A binder for the carrier domain-containing protein from Thalassobaculum faces a chemically mixed site. Across its helices and loops, arginines lie among acidic side chains, small polar groups and nonpolar patches, so an antibody must accommodate both kinds of charge while fitting the surface closely. All structures and binding effects described here are model predictions, not experimental findings.

Target sequence: MSAERFETVCAVVAETLDVDRAEIDADTCSATLPLWDSLAHLMIINAVEKRFDIVLPRRDAYTVRNVGELAGLVDRQLATGA

Starting antibody Fv: VH: EVQLQESGAELMKPGASVKISCKATGYNFTRSNIEWIKQRPGHSLEWIGEIVLMFNFTYYNEKVKGKVTFTADASSNTAYMQLSSLTSEDSAVYYCARAQAGLDYWGQGTTLTVSS VL: DIELTQSPATLSVTPGDSVSLSCRASQSVGYFLHWYQQKSHESPRLLIKYASTLMSGIPSRFSGSGSGTDFTLSINSVETEDFGVYFCQQTYYGPPTFGGGTKLDIK

Folding the sequences together gives this model.
Amino acid sequence: MSAERFETVCAVVAETLDVDRAEIDADTCSATLPLWDSLAHLMIINAVEKRFDIVLPRRDAYTVRNVGELAGLVDRQLATGA
Amino acid sequence: EVQLQESGAELMKPGASVKISCKATGYNFTRSNIEWIKQRPGHSLEWIGEIVLMFNFTYYNEKVKGKVTFTADASSNTAYMQLSSLTSEDSAVYYCARAQAGLDYWGQGTTLTVSS
Amino acid sequence: DIELTQSPATLSVTPGDSVSLSCRASQSVGYFLHWYQQKSHESPRLLIKYASTLMSGIPSRFSGSGSGTDFTLSINSVETEDFGVYFCQQTYYGPPTFGGGTKLDIK
Repeated sequence: MSAERFETVCAVVAETLDVDRAEIDADTCSATLPLWDSLAHLMIINAVEKRFDIVLPRRDAYTVRNVGELAGLVDRQLATGA
Repeated sequence: EVQLQESGAELMKPGASVKISCKATGYNFTRSNIEWIKQRPGHSLEWIGEIVLMFNFTYYNEKVKGKVTFTADASSNTAYMQLSSLTSEDSAVYYCARAQAGLDYWGQGTTLTVSS
Repeated sequence: DIELTQSPATLSVTPGDSVSLSCRASQSVGYFLHWYQQKSHESPRLLIKYASTLMSGIPSRFSGSGSGTDFTLSINSVETEDFGVYFCQQTYYGPPTFGGGTKLDIK
């Protein structure tokens, strides 16, 4: 996974949650960031799908556990021709 | 102080059903997934499935579909796994675990013995 | 399902030795590979997340490396409390899968 792609995912998450980019790292998740509720989760998935022009598999989208996993899922989806 | 406390060991007869509980403390229960893991002597750890508590969705390993049901009670911070139509192959230690980056906290395990 | 092959199955060492445990995936799992330690009669404990990130509270003699298909857990100067079974787990593809384990035994 490229550092540039990981940074883009973090930026999308920060923008969607309306928080400073500095609050987002690979471990950031709903458990560590109260603003990341169920609605925010869906908004994050949608924003990532739009940014990268991909469609994430539904199970993966619902089960992703943190920003690092989200970035990895984006990488996987781009590699398989989303 | 994240802790996952499972229910006690079970001795069951073939054909019965059992419900194992997993009580979570020390974190916001609905903000992490709970995964269930089976460990038989002489076998690897096996992912049974997960409950996505934020959405109350369940996903099962295809190998156990029809045998296992996950539920949860957010008011008591407790997840449950029910196993039905028990056979000797269900004898194992069953763990619940919190899924973050990997399985960062595990229950103590529930030993299930299905005697013939 | 992604197969994870751990080798060796058993590794016998004397305290103070340094060791490397291997985990090989049947196809690339990126960095989504985690290492667990299980001591006798205990639950597994997460040691390393994402191939190389050491969990809080885990001694610095543990380290992880690799990406894609080939991963290594290293223990620099094994201590007596390190004996047990080590499992790798991938979380890149569903279902998540575990390796068969490497038992680290006293020689």

Residues are numbered sequentially along each chain. Each step was compared with the parent sequence, the best design up to that point.

The first step combined heavy-chain E35->D + V52->E + Y59->E. E35 had formed a salt bridge with target R65, V52 had rested against target T63, and Y59 against target R59 and T63. The variant ranked lower. D35 kept the bridge, but E59 lost T63 and sat near target D60. Charge repulsion may have contributed, though no substitution was isolated.

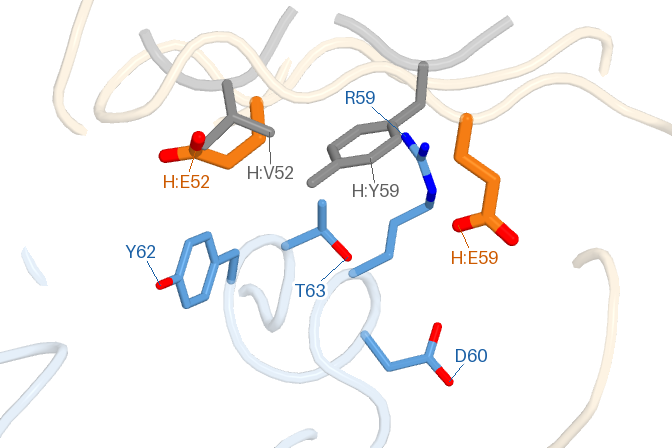
Heavy-chain Y59->E + V52->E near target R59, D60, Y62 and T63, with old side chains gray, new ones orange and target residues blue. Here and below, any dashes link polar atoms that lie close in one sampled model; the text counts only contacts that most of the models share.

Light-chain Y50->E replaced a CDR-L2 tyrosine that hydrogen-bonded to target N66 and lay against target E69. This was predicted to destabilize the complex severely, and no reliable binding geometry emerged. Trading an aromatic ring for a negative charge beside E69 was probably unfavorable.

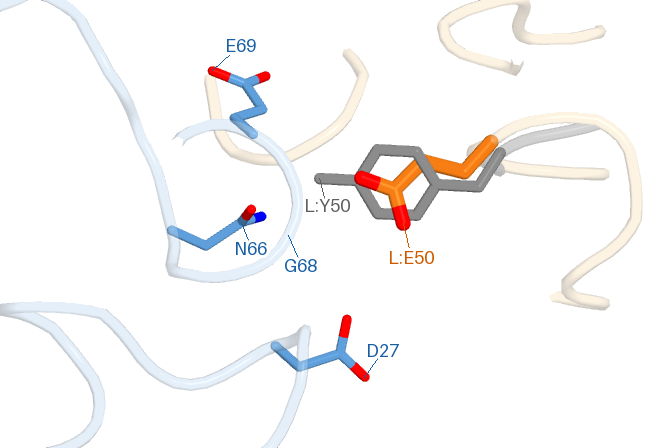
Light-chain Y50->E, overlaid on the parent's pose, with target D27, N66, G68 and E69.

In CDR-L3, light-chain P96->R replaced a proline that only grazed target R59. The design ranked higher and became the parent sequence. R96 hydrogen-bonded to the side chain and backbone of target T63 and formed a salt bridge with target E69. These bonds apparently outweighed its proximity to the positive target R65, which lost its bridge to heavy-chain E50.

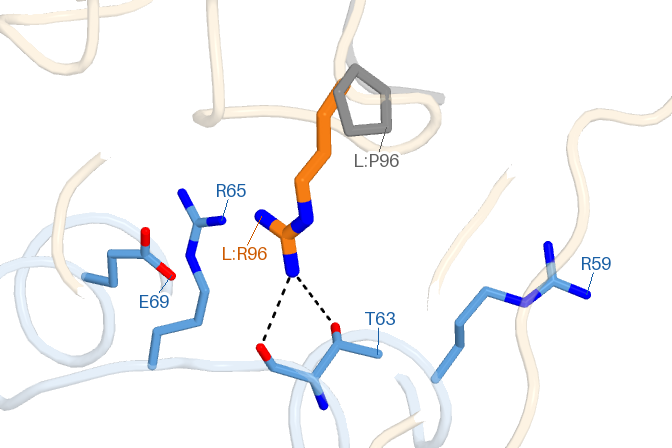
Light-chain P96->R with target R59, T63, R65 and E69.

Light-chain Y93->H altered a nearby ring that leaned on target R76. The result ranked lower. Histidine hardly reached the arginine, suggesting that the smaller ring covered it less well.

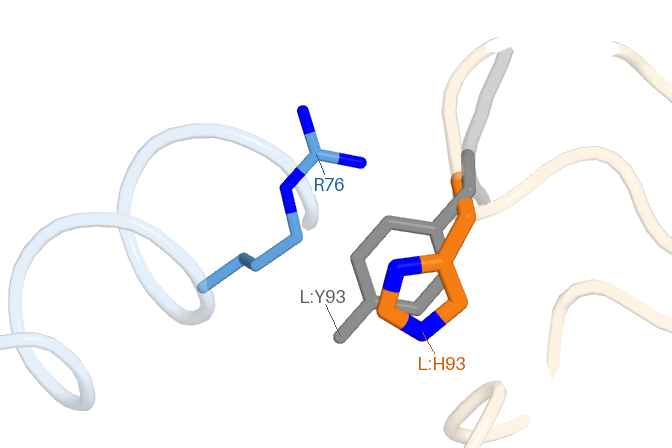
Light-chain Y93->H beside target R76.

Heavy-chain A101->S added a hydroxyl in CDR-H3, where alanine had used its backbone to hydrogen-bond with target R65. The substitution was predicted to stabilize the complex and was carried forward. Serine bonded to target D27 and N66, probably benefiting from polar partners it could reach with little added bulk.

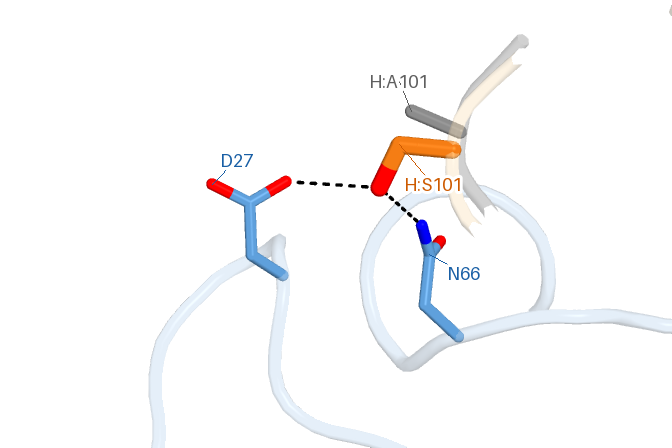
Heavy-chain A101->S with target D27 and N66.

Heavy-chain E50->Y + F55->K + F57->M changed CDR-H2. E50 had touched target T63; F55 had covered target S38, H41, L42 and Y62; and F57 had met target R59, Y62 and T63. This combination ranked far lower, and the model could not place it confidently. Losing two aromatic rings may have undermined packing, but their effects could not be separated from that of Y50 on the same heavy chain.

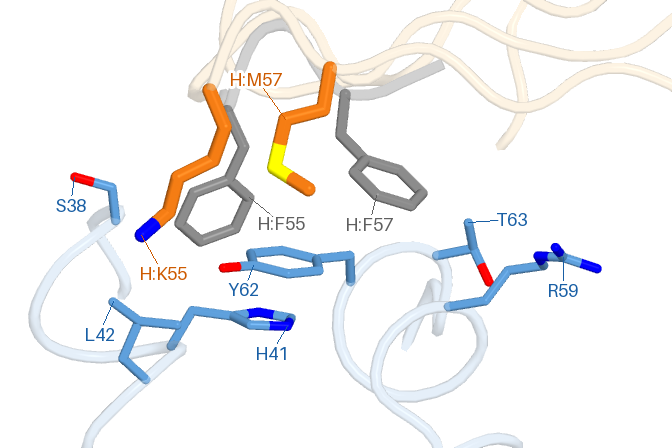
Heavy-chain F55->K + F57->M, overlaid on the parent's pose, with target S38, H41, L42, R59, Y62 and T63.

In the same loop, heavy-chain M54->Q replaced a methionine nestled against target D37, S38 and H41. The model predicted a less stable complex. Glutamine gained a hydrogen bond to target S30 but packed only against S38, so the polar bond seemingly failed to repay the lost surface contact.

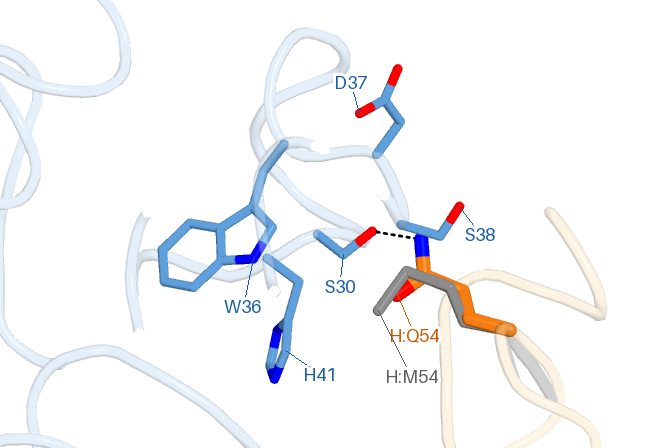
Heavy-chain M54->Q with target S30, W36, D37, S38 and H41.

Another step joined heavy-chain E35->W + Y59->E with light-chain Y92->E. The original residues had, respectively, paired with target R65, touched target R59, and rested on target G72 and R76 with a backbone hydrogen bond to the latter. The variant ranked much lower. Heavy-chain E59 gained a salt bridge to R59, but W35 scarcely met R65, and light-chain E92 kept only the backbone bond. Together, the losses presumably exceeded the gain.

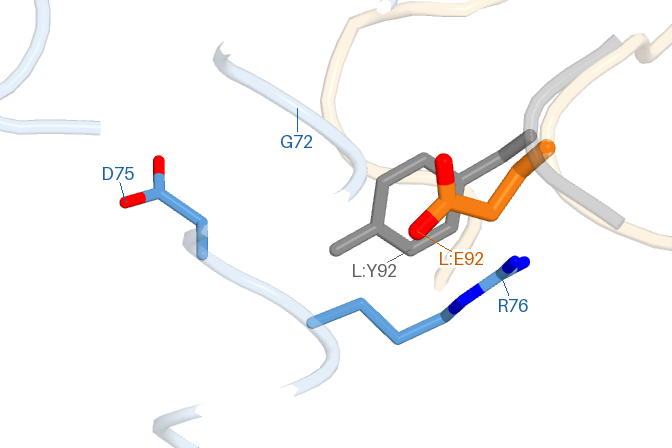
Light-chain Y92->E with target G72, D75 and R76.

Heavy-chain L103->Y enlarged a CDR-H3 residue that only brushed target R65. It was predicted to destabilize the complex greatly. Tyrosine remained just as peripheral, while heavy-chain F57 lost contact with target R59 and T63. The bulkier ring may have disturbed the antibody's own packing, although the contacts did not establish this.

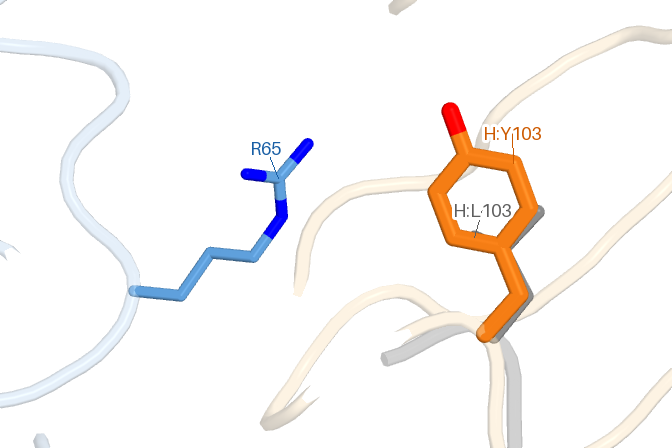
Heavy-chain L103->Y near target R65.

Heavy-chain Y59->I put a branched aliphatic side chain where a ring had lain against target R59. The design ranked far lower. Isoleucine still touched R59, so the contacts left the size of the drop unexplained. A flat tyrosine ring may suit the arginine's guanidinium group better.

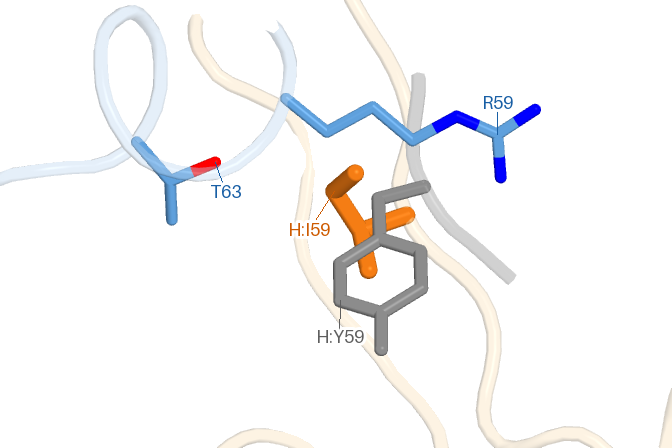
Heavy-chain Y59->I with target R59 and T63.

Heavy-chain R31->V + F55->H + Y59->W spanned two loops. R31, in CDR-H1, had hydrogen-bonded to the backbone of target S30, P34 and W36; F55 had covered the patch around target H41; and Y59 had touched target R59. The set ranked lower. H55 kept its packing and bonded to target S38, and W59 added contact with target T63, but V31 lost the bonds to P34 and W36. That loss was a plausible, though unisolated, cause.

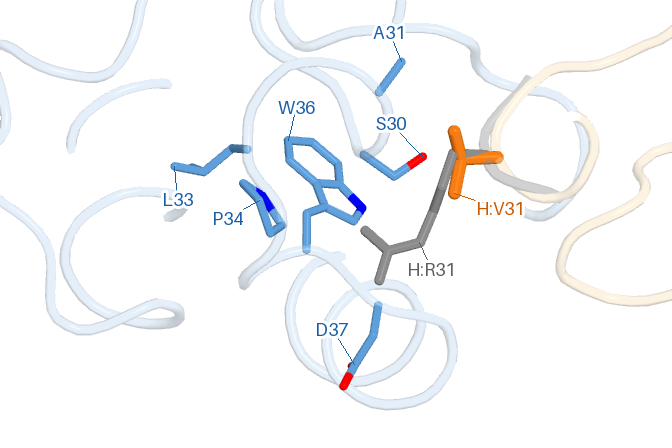
Heavy-chain R31->V with target S30, A31, L33, P34, W36 and D37.

Heavy-chain Q100->Y replaced a CDR-H3 glutamine touching target C29. Predicted stability fell. Tyrosine kept C29, reached target T32 and hydrogen-bonded to the backbone of target D27, so its own contacts offered no explanation.

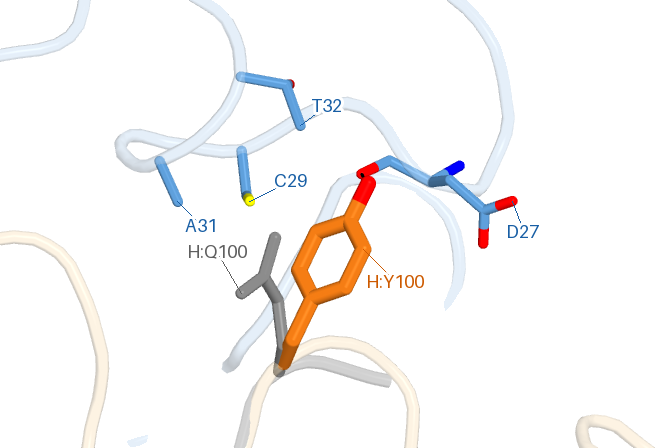
Heavy-chain Q100->Y with target D27, C29, A31 and T32.

Light-chain Y93->F removed the hydroxyl from the ring lying on target R76. The variant ranked lower, although phenylalanine preserved that contact. Since histidine had also fallen short, both ring size and hydroxyl may matter, though the hydroxyl had no evident target partner.

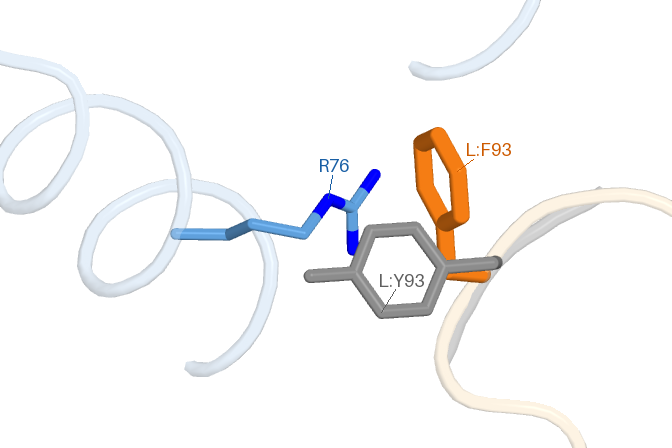
Light-chain Y93->F beside target R76.

Heavy-chain F55->K, now alone, replaced the ring covering target S38, H41, L42 and Y62. It was predicted to destabilize the complex. Lysine retained only H41 and Y62 and formed no salt bridge, suggesting that this patch offered little compensation for a charge.

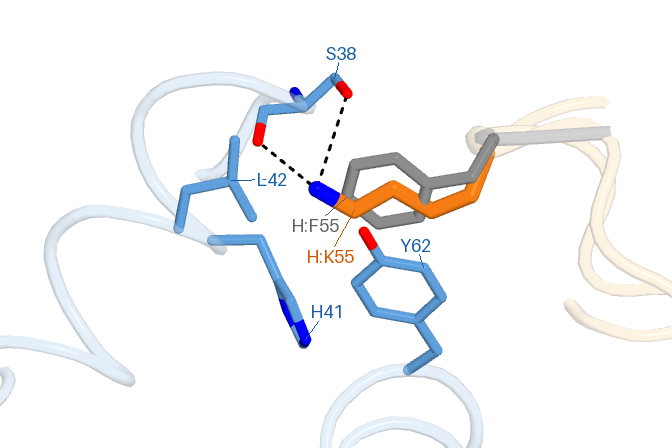
Heavy-chain F55->K with target S38, H41, L42 and Y62.

Heavy-chain N33->G + F55->L were paired with light-chain G30->S. N33 had hydrogen-bonded to the backbone of target T63, F55 had occupied the same patch, and G30 had made no lasting target contact. This design ranked higher and became the parent sequence. L55 kept S38, H41 and Y62, while neither heavy-chain G33 nor light-chain S30 engaged the target steadily. Heavy-chain E50 regained its bridge to target R65, and heavy-chain S101 lost its bond to target D27. The restored bridge may have helped, but no single substitution could be credited.

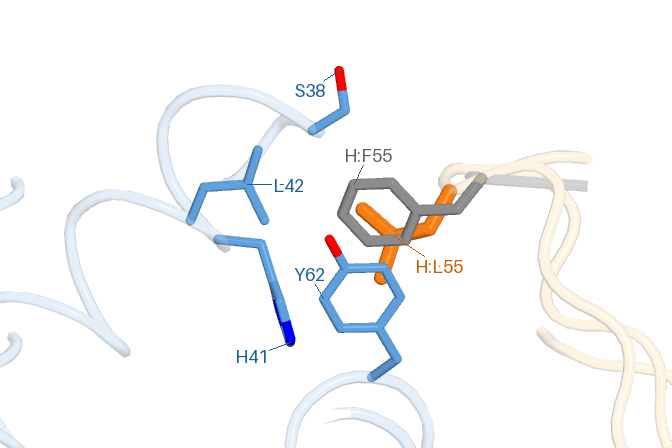
Heavy-chain F55->L with target S38, H41, L42 and Y62.

This was the best design overall, ranking far above the start with a confidently predicted interface. It carried heavy-chain N33->G + F55->L + A101->S and light-chain G30->S + P96->R.

Final sequence: VH: EVQLQESGAELMKPGASVKISCKATGYNFTRSGIEWIKQRPGHSLEWIGEIVLMLNFTYYNEKVKGKVTFTADASSNTAYMQLSSLTSEDSAVYYCARAQSGLDYWGQGTTLTVSS VL: DIELTQSPATLSVTPGDSVSLSCRASQSVSYFLHWYQQKSHESPRLLIKYASTLMSGIPSRFSGSGSGTDFTLSINSVETEDFGVYFCQQTYYGPRTFGGGTKLDIK

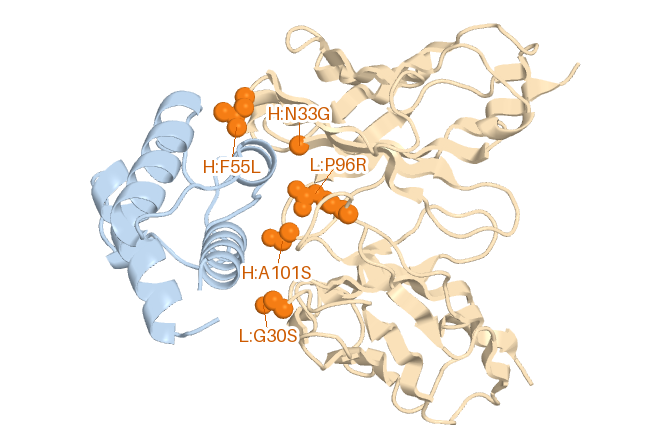
The final complex, with the target pale blue, the binder pale orange and side chains that differ from the start shown as orange spheres.

For this target, the predictions favor hydrogen-bond donors at light-chain 96 and heavy-chain 101: arginine toward target T63 and serine toward target N66. They support keeping heavy-chain R31 against the target's S30 to W36 backbone, and heavy-chain E35 and E50 beside target R65, although these were never varied alone. Around target S38, H41 and Y62, they favor nonpolar packing from heavy-chain M54, L55 and F57. Tyrosine is preferred at heavy-chain 59, against target R59, and at light-chain 50 and 93, against target E69 and R76. The predictions disfavor glutamate at light-chain 50, glutamine at heavy-chain 54, lysine at heavy-chain 55, and bulky tyrosines at heavy-chain 100 or 103.